A tryptophan on one helix of the archaeal nucleoside 2-deoxyribosyltransferase was the most distinctive residue of this site, which also held a stretch of hydrophobic side chains and a few charged ones. All structures and effects on binding described here were predicted by computation, not measured.

Target sequence: MKKKVFISGPILGMETNQDYRKTITEICEKLGFSVIDPWTREKSLYKGDEKWWWPNVPASGFVQRDLEDAERCDIMIVYLPKLSAGACMELFYAKRKGKKIIIVSEMESLSPWIKIHSDAILKDLNDLEDTLKKIMSEVTS

Starting minibinder, 65 residues: SEEEFYEVLAELMVAADEALQRAEERGDEEYGQAVFDVLSEVVLAPIDGDPRARSMAERFLAEIR

Co-folded model of the target and the binder:
């Protein structure tokens, strides 16, 4: 059974800047992971002027579904070019559920609350493949 | 009530983003850290079986607006 990677990152205010998810997916699939990416589901709902995240039923079910998906992963990759409450909620939840957390952030200073929840912190995606290989060897042994 | 909790949590997510942005603009690191701390408590309350999860979320939402 393939190990699963969840991709967490800001969506609000970055709806048109999600290419990092494709890069992460390609790296993960090359290494034999299956990928859970909530944006592939959410992208079809985004119309630029739709308030899908404000109708109580769609937004509430969406948040719940994302946390349930985070529970099903083995590794969460959290891409933080800026702070995001949504991404950090997923991070806190996944860590409490015992998942491995990799943070990718170019921010000069990263909150101690975020750091304490991480198993690895990377400045960019260049080191992601090697980091995943190291974590995979630790999990599979 | 579980659906109601996630309705409040979704609103809280947006309000918390706005609060974090304001904390950064003001240089108020202590407030930003407090927002993260309470947010973690709220999101984890259902896992911990805390029956107050929804009221915690509602109170926090009222405080950070």
């Amino acid at each position: 059974m393939k190990k699963k990677v969840f991709i967490s990152g800001p969506i609000l205010g970055m709806e048109t800047n999600q290419d990092y998810r494709k890069t992460i997916t390609e790296i993960c699939e090359k290494l034999g992971f299956s990928v859970i990416d909530p944006w592939t589901r959410e992208k079809s709902l985004y119309k630029g002027d739709e308030k899908w995240w404000w109708p109580n039923v769609p937004a509430s079910g969406f948040v719940q579904r994302d946390l349930e998906d985070a529970e099903r992963c083995d590794i969460m990759i959290v891409y933080l070019p800026k702070l995001s409450a949504g991404a950090c909620m997923e991070l806190f939840y996944a860590k409490r559920k015992g998942k491995k957390i990799i943070i990718v952030s170019e921010m000069e200073s990263l909150s101690p609350w975020i750091k304490i929840h991480s198993d690895a912190i990377l400045k960019d995606l260049n080191d992601l493949e090697d980091t995943l290989k190291k974590i995979m060897s630790e999990v599979t042994s | 009530s579980e659906e109601e909790f996630y309705e409040v949590l979704a609103e809280l997510m947006v309000a918390a983003d706005e609060a974090l942005q304001r904390a950064e603009e003001r240089g108020d690191e202590e407030y930003g850290q407090a927002v993260f701390d309470v947010l973690s408590e709220v999101v984890l309350a259902p896992i911990d079986g805390d029956p107050r999860a929804r009221s915690m979320a509602e109170r926090f939402l009222a405080e950070i607006r």

The binder began with two helices against the target. Helix 1 ran from target S60 and Q64 past M89 to A85, while helix 2 covered target W113, F92, Y93 and R96. Each design was made from, and compared with, the best one so far, called the baseline.

## Design 1: A16E

With A16E in helix 1, predicted affinity fell sharply. The alanine had only grazed target A85, and with glutamate in its place the binder could not be positioned reliably. A longer, charged side chain probably did not fit this close to the target. The starting design remained the baseline.

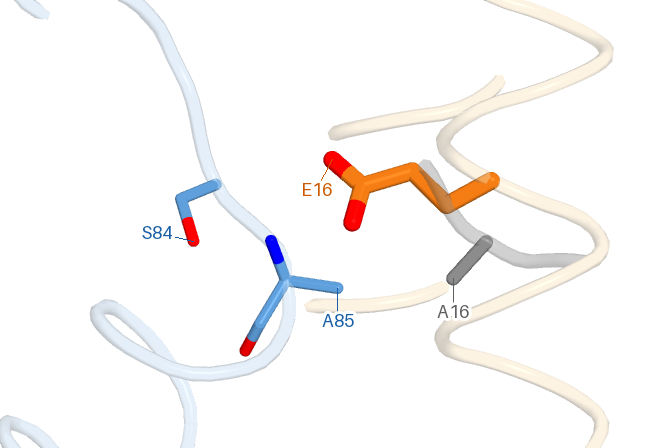
A16E beside target S84 and A85, with the old side chain in gray, the new one in orange and target residues in blue. Here and below, any dashes link polar atoms that lie close in one sampled model; only those that persist from model to model count as bonds in the text.

## Design 2: Y6F and I47F

Y6F in helix 1 and I47F in helix 2 gave a design predicted to bind more weakly, and neither was kept. Binder position 6 traded target S60 for L67 while staying on Q64. Position 47 held target Y93 and reached L67, but left R96 and K97. Binder E2 also lost its hydrogen bond to target Q64. Either swap could have caused the decline.

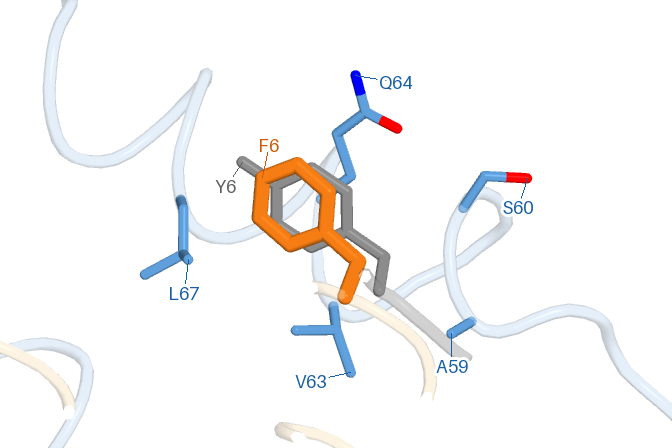
Y6F with target A59, S60, V63, Q64 and L67.

## Design 3: D37E

The predicted effect of D37E in helix 2 was positive, and this design became the baseline. Both acids lay against target W113. Binder M13 gained target A85, while binder E11 and Q33 left target W54 and W113, respectively. Glutamate offered the same charge with a longer reach, but the contacts did not clearly explain the gain.

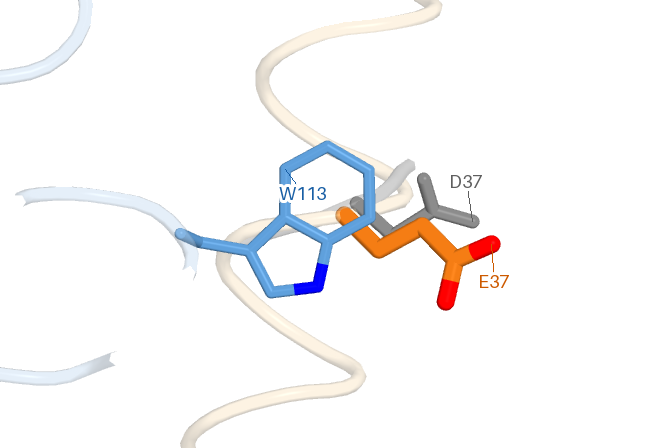
D37E next to target W113.

## Design 4: I47V

Carrying I47V in helix 2, the binder was predicted to bind worse, so the baseline stood. Isoleucine had rested on target Y93, R96 and K97, whereas valine, one carbon smaller, no longer reached R96. The hydrocarbon stem of an arginine can serve as a packing surface, and losing it may have been the cost.

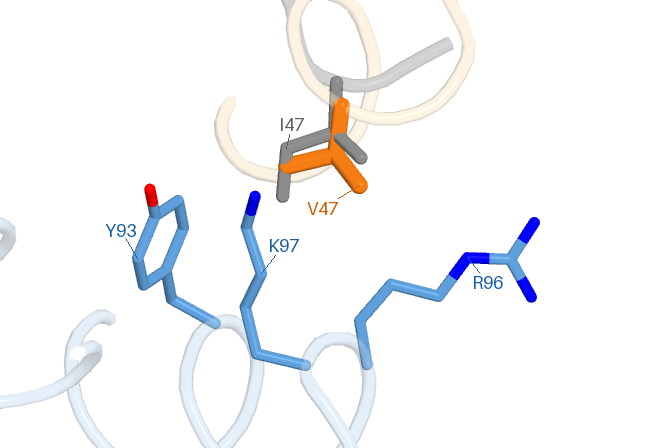
I47V among target Y93, R96 and K97.

## Design 5: Y6E and L44A

Combining Y6E in helix 1 with L44A in helix 2 had a strongly negative predicted effect, and both were dropped. Binder position 6 still met target S60 and Q64, and position 44 still met target R96, but with smaller side chains. Binder L9 lost target M89, and binder I47 lost R96. Thinner nonpolar packing was a plausible cause, though the swaps were not tested separately.

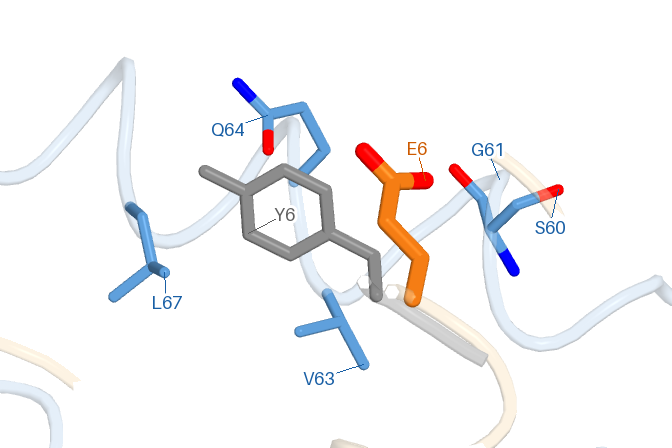
Y6E with target S60, G61, V63, Q64 and L67.

## Design 6: A16R

The A16R design was predicted to bind far more weakly and was set aside. In place of alanine's faint contact between helix 1 and target A85, there was no dependable model of the complex. Since glutamate had done the same, the sign of the charge seemed unimportant. Bulk, or burial of any charge, was the likelier problem.

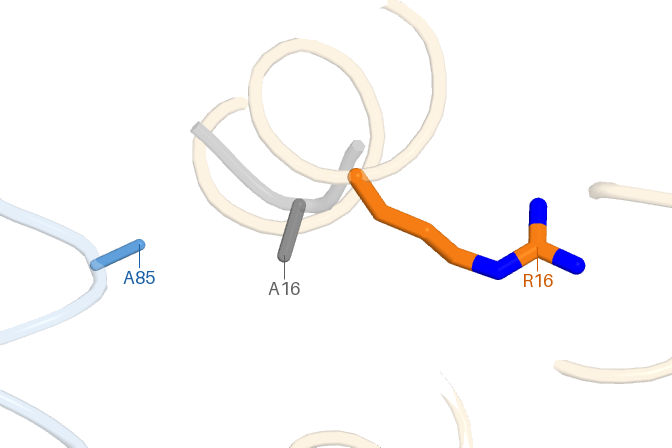
A16R beside target A85.

## Design 7: E37R

E37R in helix 2 left predicted affinity about level, and glutamate stayed. Arginine leaned on target W113 just as glutamate had. Tolerance of a charge reversal suggested that this contact owed little to charge, and perhaps more to the carbon stem that both side chains could lay on the ring.

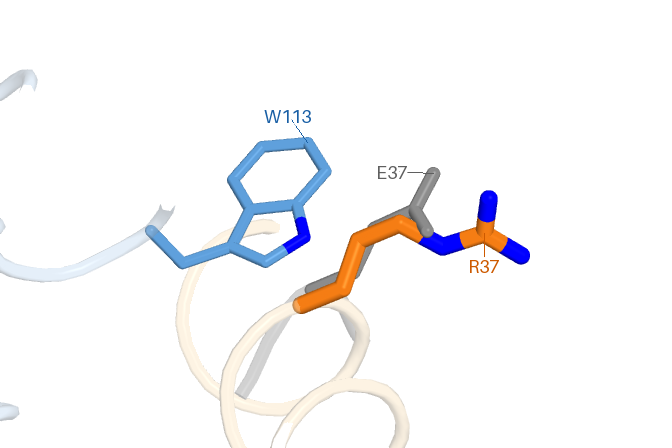
E37R next to target W113.

## Design 8: E41R and I47V

Predicted affinity rose with E41R and I47V, both in helix 2, and the pair entered the baseline. This time binder V47 touched target R96 as well as Y93 and K97, and binder L44 gained Y93.

Because I47V alone had been unfavorable on the same baseline, the comparison pointed to E41R, at least alongside valine. Binder R41 made no consistent target contact in this model, so its effect may have come through longer-range electrostatics or a small shift of the helix.

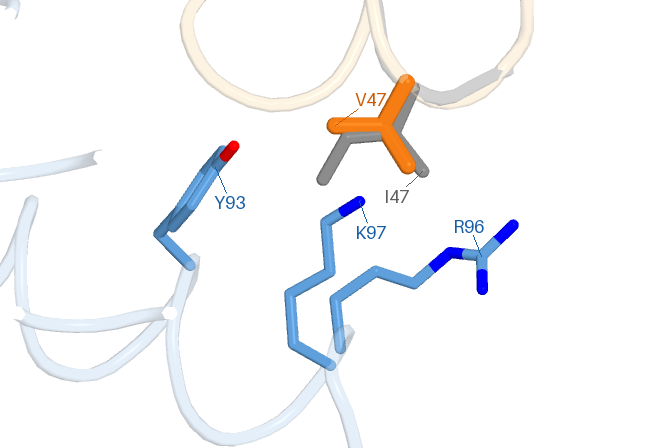
I47V with target Y93, R96 and K97.

## Design 9: Y6F and M13E

With Y6F and M13E in helix 1, the binder was predicted to bind much worse, and neither swap was retained. Binder F6 kept target S60 and Q64 and added V63. Binder E13 kept methionine's neighbors, target A85, G86 and M89, and added target L12.

A carboxylate in such nonpolar surroundings would give up water with no opposite charge to compensate. That made M13E the chemical suspect, although Y6F was never tried alone and could have contributed.

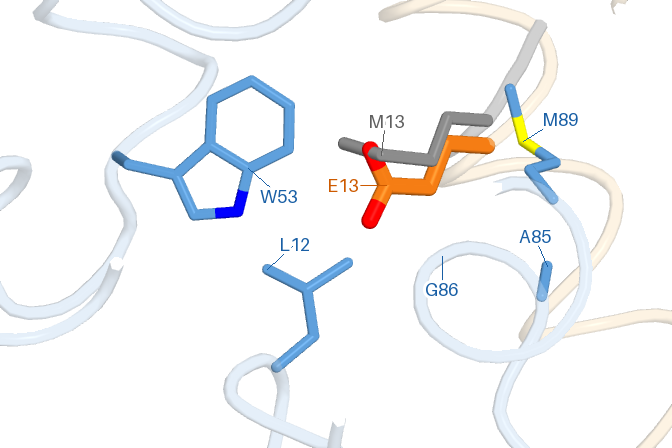
M13E among target L12, W53, A85, G86 and M89.

## Design 10: E7A and E37D

E7A in helix 1 and E37D in helix 2 had a roughly neutral predicted effect, leaving the baseline in place. Binder A7 only brushed target S60, where glutamate had packed, and binder D37 stayed on target W113. Binder M13 gained target V63. Reversing the earlier D37E thus showed no net cost, perhaps because E7A offset it or because position 37 mattered less in this background.

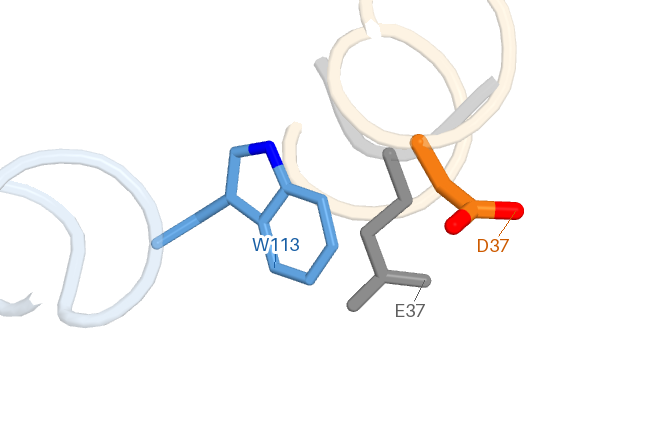
E37D against target W113.

## Design 11: L39F

The design with L39F in helix 2 was predicted to bind more tightly and became the baseline. Leucine had touched target A85 and M89, while phenylalanine touched only A85. Contacts also shifted along helix 1: binder Y6 moved from target S60 to L67, binder A10 gained S60, and binder E2 lost its hydrogen bond to target Q64 and sat near the like-charged target E68.

These changes did not readily explain the gain. The larger ring may have altered how the two helices sat together on the site.

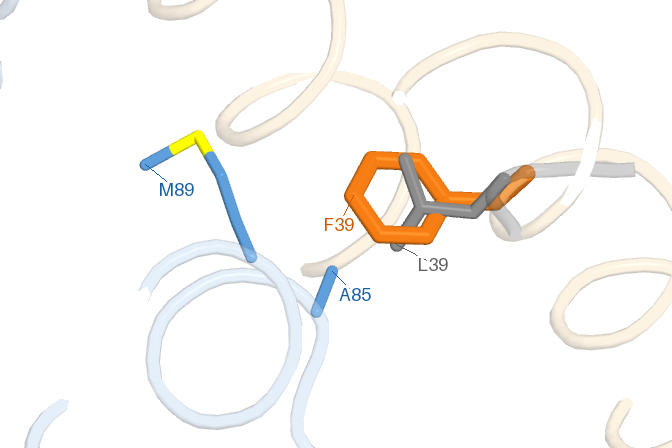
L39F with target A85 and M89, the old binder overlaid on the new pose.

## Design 12: Q33D

Predicted affinity hardly moved with Q33D in helix 2, which was not adopted. Glutamine had made no lasting target contact, and aspartate only skimmed target L83. Binder F5 and L9 gained target Y93 and binder F36 gained target F92, while binder Y6 lost target L67. Position 33 appeared to be peripheral.

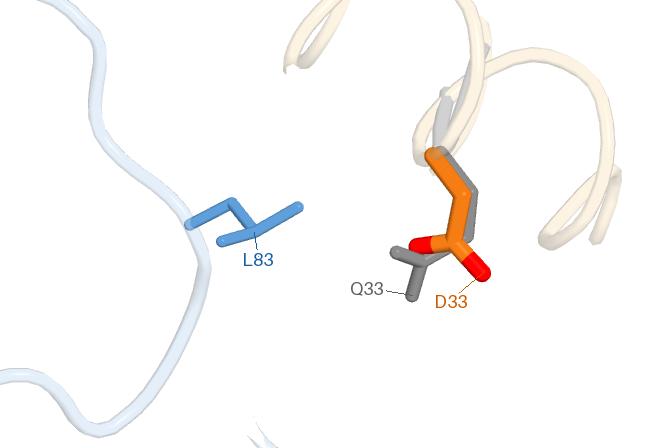
Q33D near target L83.

## Design 13: F36T

F36T in helix 2 made predicted affinity fall steeply, so phenylalanine stayed. Its ring had nestled among target L83, C88, S111 and I114, of which threonine reached only I114. Binder D17 also lost a hydrogen bond to the backbone of target G86, and binder S40 left target W113. The small polar side chain probably left a largely hydrophobic pocket unfilled, a loss that new contacts elsewhere did not repay.

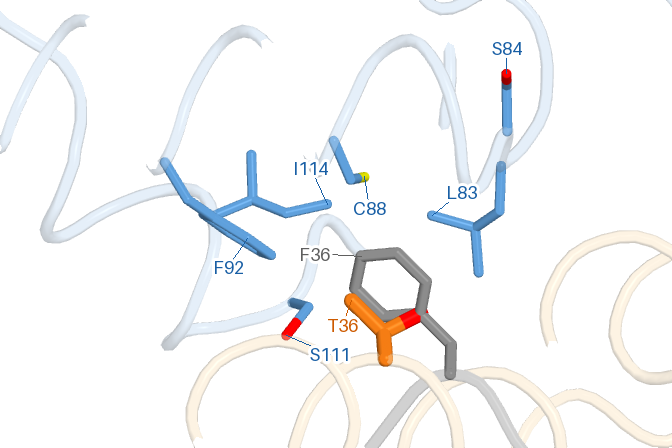
F36T among target L83, S84, C88, F92, S111 and I114.

## Design 14: Q33F

With Q33F in helix 2, the binder was predicted to bind about as well as the baseline, which was retained. The ring reached target S111, where glutamine had had no stable partner. A small polar serine presumably offered an aromatic ring too little surface for the added contact to matter.

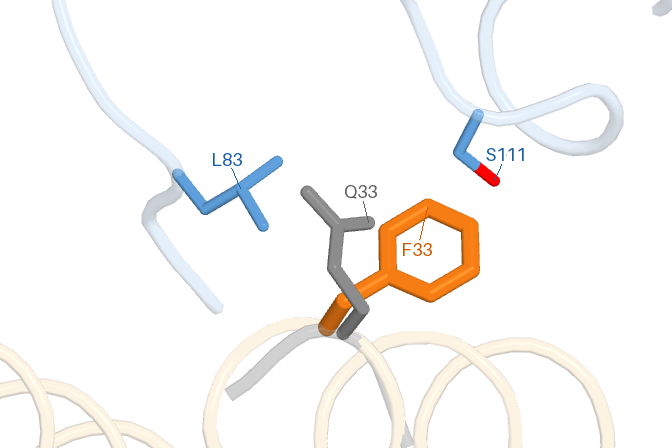
Q33F with target L83 and S111.

## Design 15: L20F and F36T

The predicted effect of L20F in helix 1 with F36T in helix 2 was strongly negative, and both were discarded. Binder F20 covered target L83, S84 and A85, as leucine had, while binder T36 kept target S111 and I114 but lost L83 and C88. The hydrogen bond from binder D17 to target G86 disappeared, as did the salt bridge from binder E24 to target K82. F36T alone had already caused a large drop, and a ring at position 20 did not rescue it.

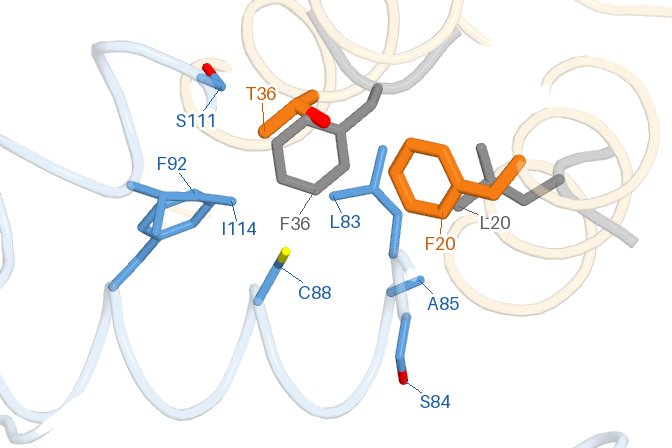
F36T and L20F with target L83, S84, A85, C88, F92, S111 and I114.

## Design 16: A10F

A10F in helix 1 produced a design predicted to bind far more weakly, and alanine was kept. Its methyl group had sat against target A59 and S60, whereas the ring met target A59, F62 and V63. Although those partners were hydrophobic, the added bulk probably kept the binder's helix from seating closely on the target's.

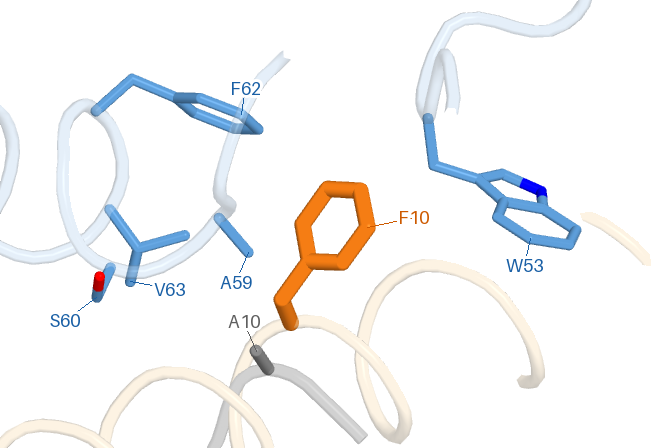
A10F among target W53, A59, S60, F62 and V63.

## The final design and what the target favored

The best design overall was design 11, which carried D37E, L39F, E41R and I47V. It was predicted to bind much more tightly than the start, and its interface was modelled with confidence.

Final sequence: SEEEFYEVLAELMVAADEALQRAEERGDEEYGQAVFEVFSRVVLAPVDGDPRARSMAERFLAEIR

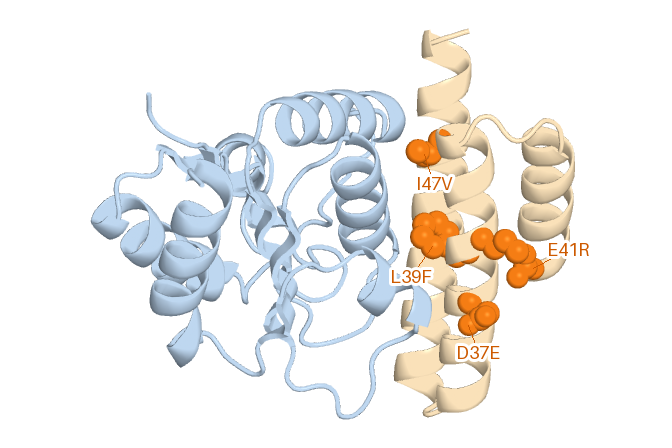
The whole final complex, with the target in pale blue, the binder in pale orange and side chains that differ from the start as orange spheres.

The predictions favored a hydrophobic core, most clearly a large ring at binder position 36 against target L83, C88 and I114. Binder L9, M13 and V43 surrounded target M89, while binder Y6, L20, L44 and V47 extended the packing. Polar links ran from binder D17 to the backbone of target A85 and G86, from binder E24 to target K82 and from binder D48 to target R96, though no swap tested them directly.

Phenylalanine was preferred to leucine at binder position 39, and arginine to glutamate at 41 when 47 was valine. Position 33 tolerated varied chemistry, and position 37, on target W113, accepted either charge. Binder positions 10 and 16 did best with alanine. The predictions argued against bulk at those two positions and against a small polar residue at 36. Less certainly, because the swaps came in pairs, they also disfavored an acid at 6 or 13, a trimmed side chain at 44 and a ring at 47.